The site on the Holliday junction resolvase RuvX from Acinetobacter posed a problem of charge. Lysines and arginines lay among acidic and polar side chains, with little hydrophobic surface, so a binder group approaching one partner risked meeting a like charge next door. All structures and outcomes described here were computed, and none was measured.

Target sequence: MKVIGFRSGSKSIRFAILEKNGENISLINSDKENELKIPITIKSEEDQIDWVYCEIERILRQNSNTDKIVVKMAEFTRSDTKVKRLISYFDAVILLNAKKANKEVTTKLYSQIGIKRMDVKEKSEAICGKTKQKWDEQIADAIYVAYSEF

Starting design, a 70-residue minibinder: QEDVEDLLDSMLNYRADEGIAADDDEGVEAMAAHFLGSRDARAVRLFRRFLRAVEQDDEAAMRRIVRQLQ

Here is the predicted structure of the unmutated complex.
Amino acid sequence: MKVIGFRSGSKSIRFAILEKNGENISLINSDKENELKIPITIKSEEDQIDWVYCEIERILRQNSNTDKIVVKMAEFTRSDTKVKRLISYFDAVILLNAKKANKEVTTKLYSQIGIKRMDVKEKSEAICGKTKQKWDEQIADAIYVAYSEF
Amino acid sequence: QEDVEDLLDSMLNYRADEGIAADDDEGVEAMAAHFLGSRDARAVRLFRRFLRAVEQDDEAAMRRIVRQLQ
């Protein structure tokens, strides 16, 4: 079973590709691309959305044997900021791409994964080790949300 | 400058998940502890200023404050 976890920020989208073979779960992209960093030269929201759409489409096409896509959704808060809106837009782009690729997709909050935000980085490292290209809390979120589907 | 952009991105993402307003003293202190391991008055002032810059959508100010944290 192969699962892609996504975690959107306003400036990049992190992703983790996990595969279970028998009892072993491995992080396929541990030493490879795991971040879609929006070029700073792309200024308008519509152009950022278009770029993200094309990049998510590429990731799904390069991993066409994926069984499930899971998005770690931003937590519900009272504030409505530009950052919060962009994260929601990019999550919607992931959902749309998953639908167009005929992939099962779901979204999860930390509580639905059964973990506190403060614990995710340590637990993801324990399962998969540190990733080589980008390692941060959002990479850890992408790992753990995918892990939660096994 | 990659370091500034990476820390800025992390701080923006933290704010998006935690929903911390600049006048939320407990939230500002928790953020300072998270990123610096410190709740001292200087750290709290810098993070409060950062959160105000986010509320105003002032990216130049955000970057200036992130540089002061380096």

The binder began by presenting mainly its first helix. Its Asp6 formed salt bridges with target Lys37 and Lys134, its Asp9 with target Arg14, its Asp17 with target Arg7, and its Glu18 with target Arg117. Each round altered the best design so far and was judged against it.

## Round 1: position 54

With isoleucine in place of binder Val54, predicted binding was about the same. Valine had made no steady contact from the third helix, whereas the longer isoleucine rested against target Thr81. That extra touch brought no evident benefit, and valine stayed.

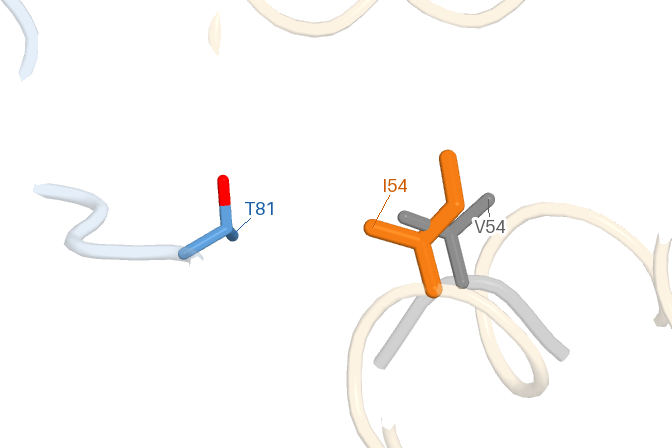
Isoleucine in place of binder Val54 near target Thr81, with the old side chain gray, the new one orange and the target blue. Here and below, any dashes link polar atoms that lie close in one sampled model; the text counts only contacts that most of the models share.

## Round 2: position 13

Alanine in place of binder Asn13 scored below the starting design. The asparagine had lain against target Gln138 and hydrogen-bonded to it. A methyl group cannot supply that bond, which may be why the variant could not be placed reliably. It was dropped.

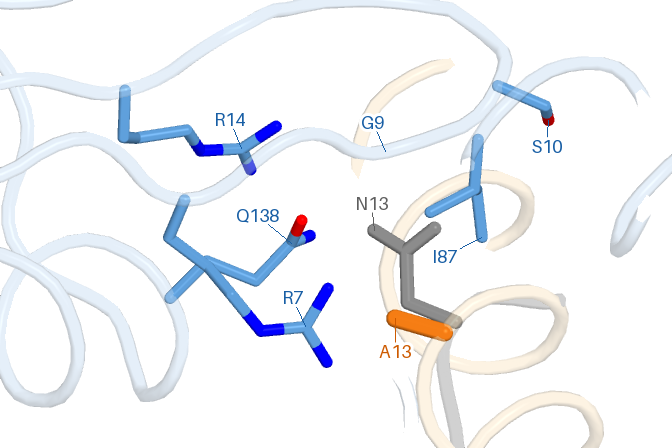
Alanine in place of binder Asn13, with target Arg7, Ile87 and Gln138.

## Round 3: positions 10, 12 and 13

The binder received asparagine in place of Ser10, glycine in place of Leu12 and alanine in place of Asn13, and predicted binding was stronger. Serine had lacked a steady partner, but Asn10 hydrogen-bonded to target Asp136 and Gln138. Gly12 gave up leucine's packing on target Val83, and Ala13 only grazed its surroundings. Binder Asp9 also gained hydrogen bonds to the backbone of target Ser10 and Lys11.

Perhaps Asn10 replaced the bond to Gln138 lost in round 2, while smaller neighbours let the helix settle closer. No single change could be credited, and all three were carried forward.

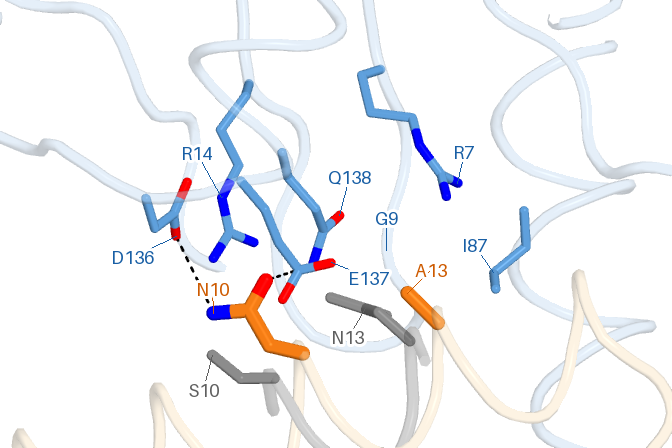
Asparagine in place of binder Ser10 and alanine in place of Asn13, with target Arg14, Asp136 and Gln138.

## Round 4: position 57

Serine in place of binder Asp57 made predicted binding much weaker. The loop aspartate had packed against target Lys82, which serine hardly reached. Losing a negative charge beside a lysine may have mattered, though the contacts did not explain so large a fall. Aspartate stayed.

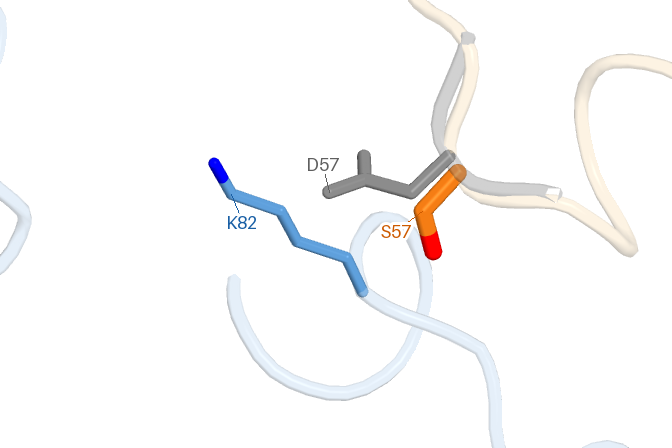
Serine in place of binder Asp57, beside target Lys82.

## Round 5: position 14

A variant with proline in place of binder Tyr14 scored far below the best design so far. The tyrosine had leaned on target Arg117, and the variant found no dependable orientation. Proline removed the aromatic ring and probably also disturbed the helix, so it was discarded.

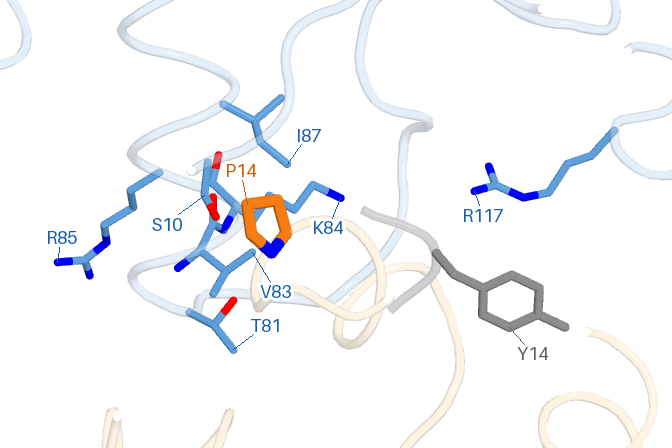
Proline in place of binder Tyr14, laid onto the earlier pose, with target Lys84, Ile87 and Arg117.

## Round 6: position 16

Putting tyrosine in place of binder Ala16 left predicted binding far weaker. Alanine had nestled against target Lys84, its backbone hydrogen-bonding to that residue and to target Thr77. With tyrosine, no convincing complex emerged, suggesting too little room for a ring. Alanine was retained.

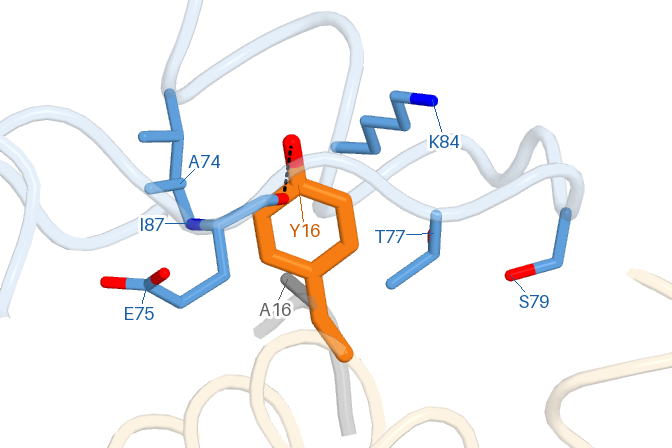
Tyrosine in place of binder Ala16, with target Glu75, Thr77 and Lys84.

## Round 7: position 5

Glutamine in place of binder Glu5 scored far below the best design so far. Glutamate had only brushed target Lys37, yet the variant's placement became uncertain. Longer-range attraction to nearby lysines may have been lost, but the contacts offered no clear explanation. Glutamate stayed.

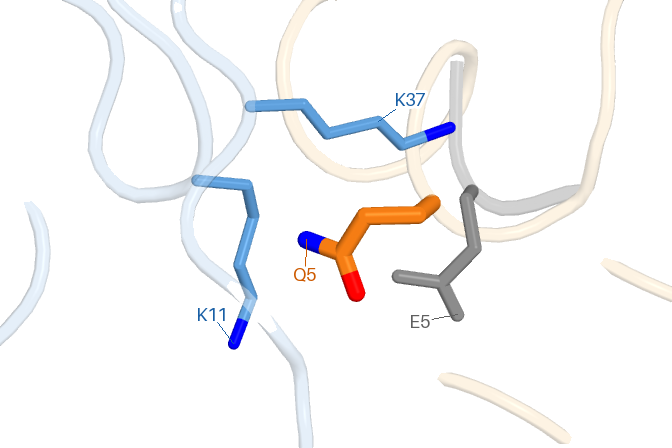
Glutamine in place of binder Glu5, laid onto the earlier pose, with target Lys11 and Lys37.

## Round 8: position 14

With arginine in place of binder Tyr14, predicted binding was much weaker. The arginine still packed on target Arg117 and added a salt bridge to target Glu137, but it brought like charges together, and binder Asn10 lost its bond to target Asp136. Taken with round 5, this suggested that an uncharged ring suited Arg117 better. Tyrosine remained.

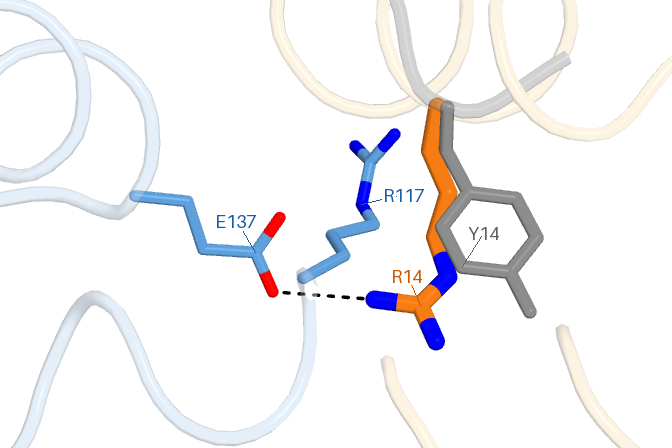
Arginine in place of binder Tyr14, with target Arg117 and Glu137.

## Round 9: position 12

Valine in place of binder Gly12 scored far below the best design so far. It packed on target Val83, which glycine had scarcely touched. However, binder Asp9 lost its bond to the backbone of target Lys11, and binder Ala16 its bond to target Thr77. In this arrangement the added bulk may have displaced the helix, and glycine was kept.

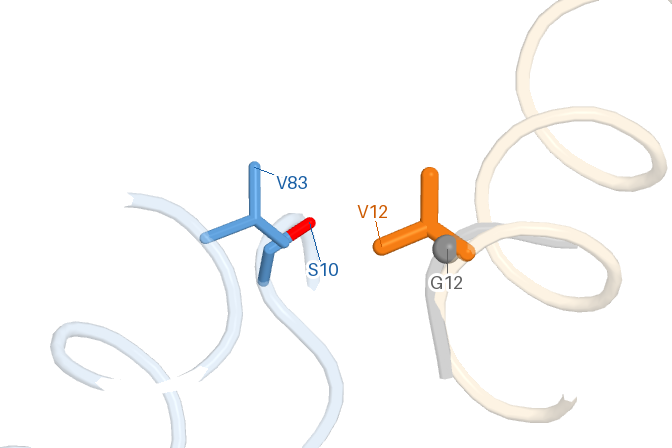
Valine in place of binder Gly12, with target Ser10 and Val83.

## Round 10: position 15

Tyrosine in place of binder Arg15 made predicted binding stronger. Arginine had hydrogen-bonded to target Ser79, while tyrosine bonded to and packed against both Ser79 and Thr81. Binder Asp9 gained a hydrogen bond to target Gln138, and binder Asp17 one to target Tyr110, although Ala16 lost some contact. A ring bearing a hydroxyl plausibly suited this polar patch by offering both surface and bonding. The change was carried forward.

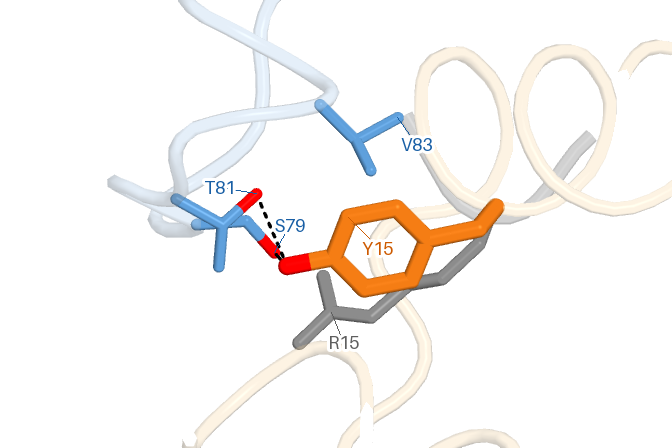
Tyrosine in place of binder Arg15, with target Ser79, Thr81 and Val83.

## Round 11: position 10

With isoleucine in place of binder Asn10, the design scored below the best so far. Isoleucine packed on target Asp136 and Gln138 but could not reproduce asparagine's hydrogen bonds to them. Covering polar groups without satisfying them was the likely cost, and asparagine stayed.

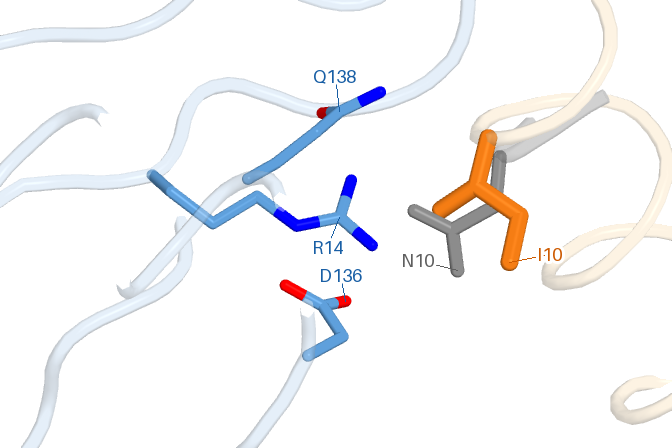
Isoleucine in place of binder Asn10, with target Arg14, Asp136 and Gln138.

## Round 12: positions 17, 18 and 34

Methionine in place of binder Asp17, leucine in place of Glu18 and lysine in place of His34 together gave far weaker predicted binding. Asp17 had paired with target Arg7 and hydrogen-bonded to target Tyr110 and the Glu75 backbone. Glu18 had made only glancing contact, and His34 had bonded to target Glu137. The variant had no reliable placement and was dropped. Losing Asp17's network was a plausible cause, though not an isolated one.

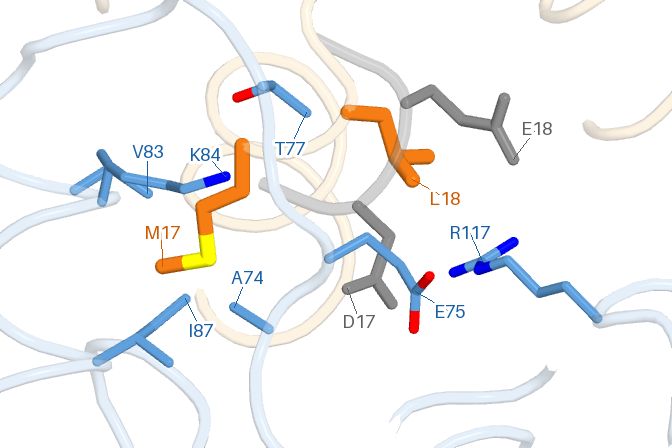
Methionine in place of binder Asp17 and leucine in place of Glu18, laid onto the earlier pose, with target Glu75, Thr77 and Arg117.

## Round 13: positions 19, 34 and 57

A binder with glutamine in place of Gly19, aspartate in place of His34 and arginine in place of Asp57 scored far below the best design so far. Gly19 had skimmed target Thr77 and Ser79, His34 had bonded to target Glu137, and Asp57 had rested on target Lys82. Both new charges matched those of the former partners, so repulsion may explain why no clear pose emerged. Blame could not be divided, and none was kept.

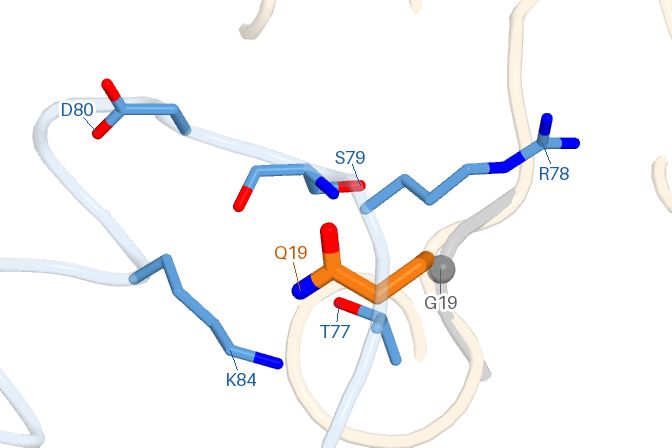
Glutamine in place of binder Gly19, laid onto the earlier pose, with target Thr77, Arg78 and Ser79.

## Round 14: positions 10, 12 and 59

With threonine in place of binder Asn10, alanine in place of Gly12 and leucine in place of Glu59, predicted binding was much weaker. Threonine lost the bonds to target Asp136 and Gln138, alanine packed on target Val83, and leucine gave up a salt bridge to target Lys11, which binder Glu5 took over. Any of the three could have contributed, and all were discarded.

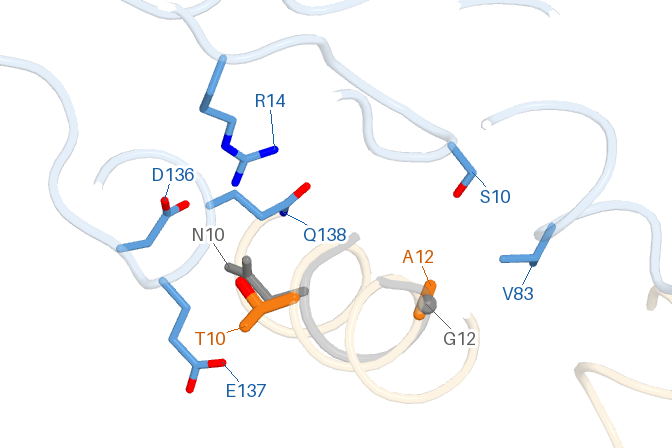
Threonine in place of binder Asn10 and alanine in place of Gly12, with target Val83, Asp136 and Gln138.

## Round 15: position 10

Glutamate in place of binder Asn10 scored below the best design so far. The hydrogen bonds to target Asp136 and Gln138 disappeared, leaving a negative charge near Asp136. Like isoleucine, glutamate lacked a side-chain donor, which probably counted against it. Asparagine remained.

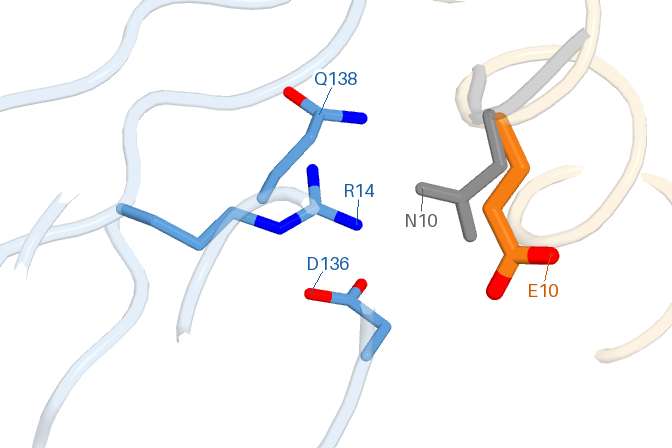
Glutamate in place of binder Asn10, with target Arg14, Asp136 and Gln138.

## Round 16: positions 10, 16 and 62

Predicted binding was far weaker with glutamine in place of binder Asn10, histidine in place of Ala16 and phenylalanine in place of Met62. The originals had, respectively, bonded to target Asp136 and Gln138, bonded through the backbone to target Lys84, and grazed target Val83. The variant could not be positioned with confidence and was dropped. Crowding at position 16 would fit round 6, but all three side chains had grown.

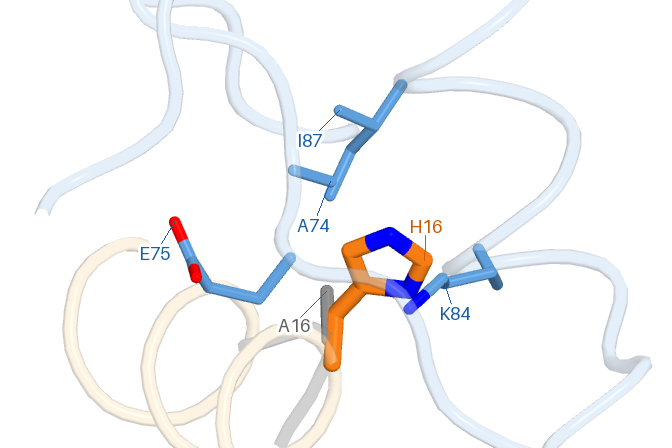
Histidine in place of binder Ala16, laid onto the earlier pose, with target Glu75, Lys84 and Ile87.

## Round 17: position 40

Serine in place of binder Asp40 scored above the best design so far and was kept. Neither loop residue steadily touched the target, so direct contacts did not explain the gain. Elsewhere, binder Asp57 gained a salt bridge to target Arg85 and a bond to the Lys82 backbone, while binder Tyr15 traded packing on target Ser79 for Lys84. The effect was presumably indirect.

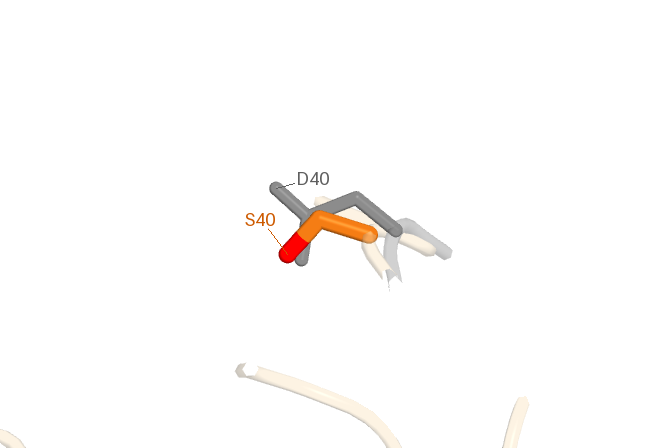
Serine in place of binder Asp40, with no target residue close enough to be drawn.

## What the predictions favor

The round 17 design was the best overall, carrying Asn10, Gly12, Ala13, Tyr15 and Ser40. It scored far above the start, with a confidently modelled interface.

Final sequence: QEDVEDLLDNMGAYYADEGIAADDDEGVEAMAAHFLGSRSARAVRLFRRFLRAVEQDDEAAMRRIVRQLQ

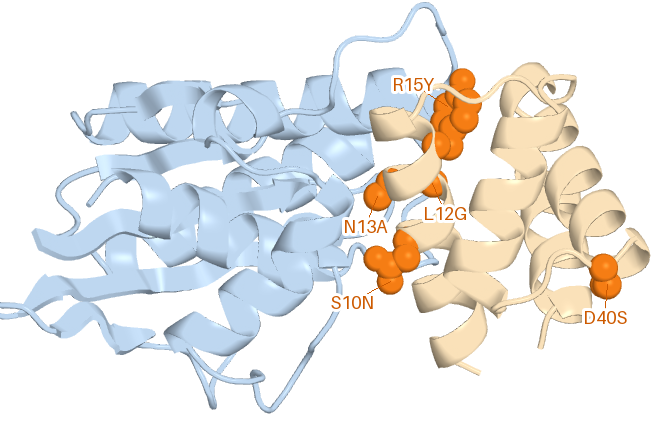
The final complex, with the target pale blue, the binder pale orange and side chains that differ from the start as orange spheres.

The predictions favored a first helix that met the target's basic residues with acids. Binder Asp6, Asp9, Asp17 and Glu18 supplied salt bridges, supported from outside the helix by Asp57 and Glu59, although of these only Asp57 was tested alone. Glu5 also mattered despite its slight contact.

Between the charges, the models preferred a neutral amide at binder position 10 for target Asp136 and Gln138, a tyrosine at 14 against target Arg117, and another at 15 beside target Ser79 and Thr81. Binder His34 bonded to target Glu137, and positions 12 and 16 did best when small.

The predictions argued against bulk at those tight positions, proline at 14, like charges facing target Arg117 or Asp136, and removing the hydrogen bond to target Gln138 without a replacement. Extra packing or a new salt bridge did not help when existing hydrogen bonds were lost in exchange.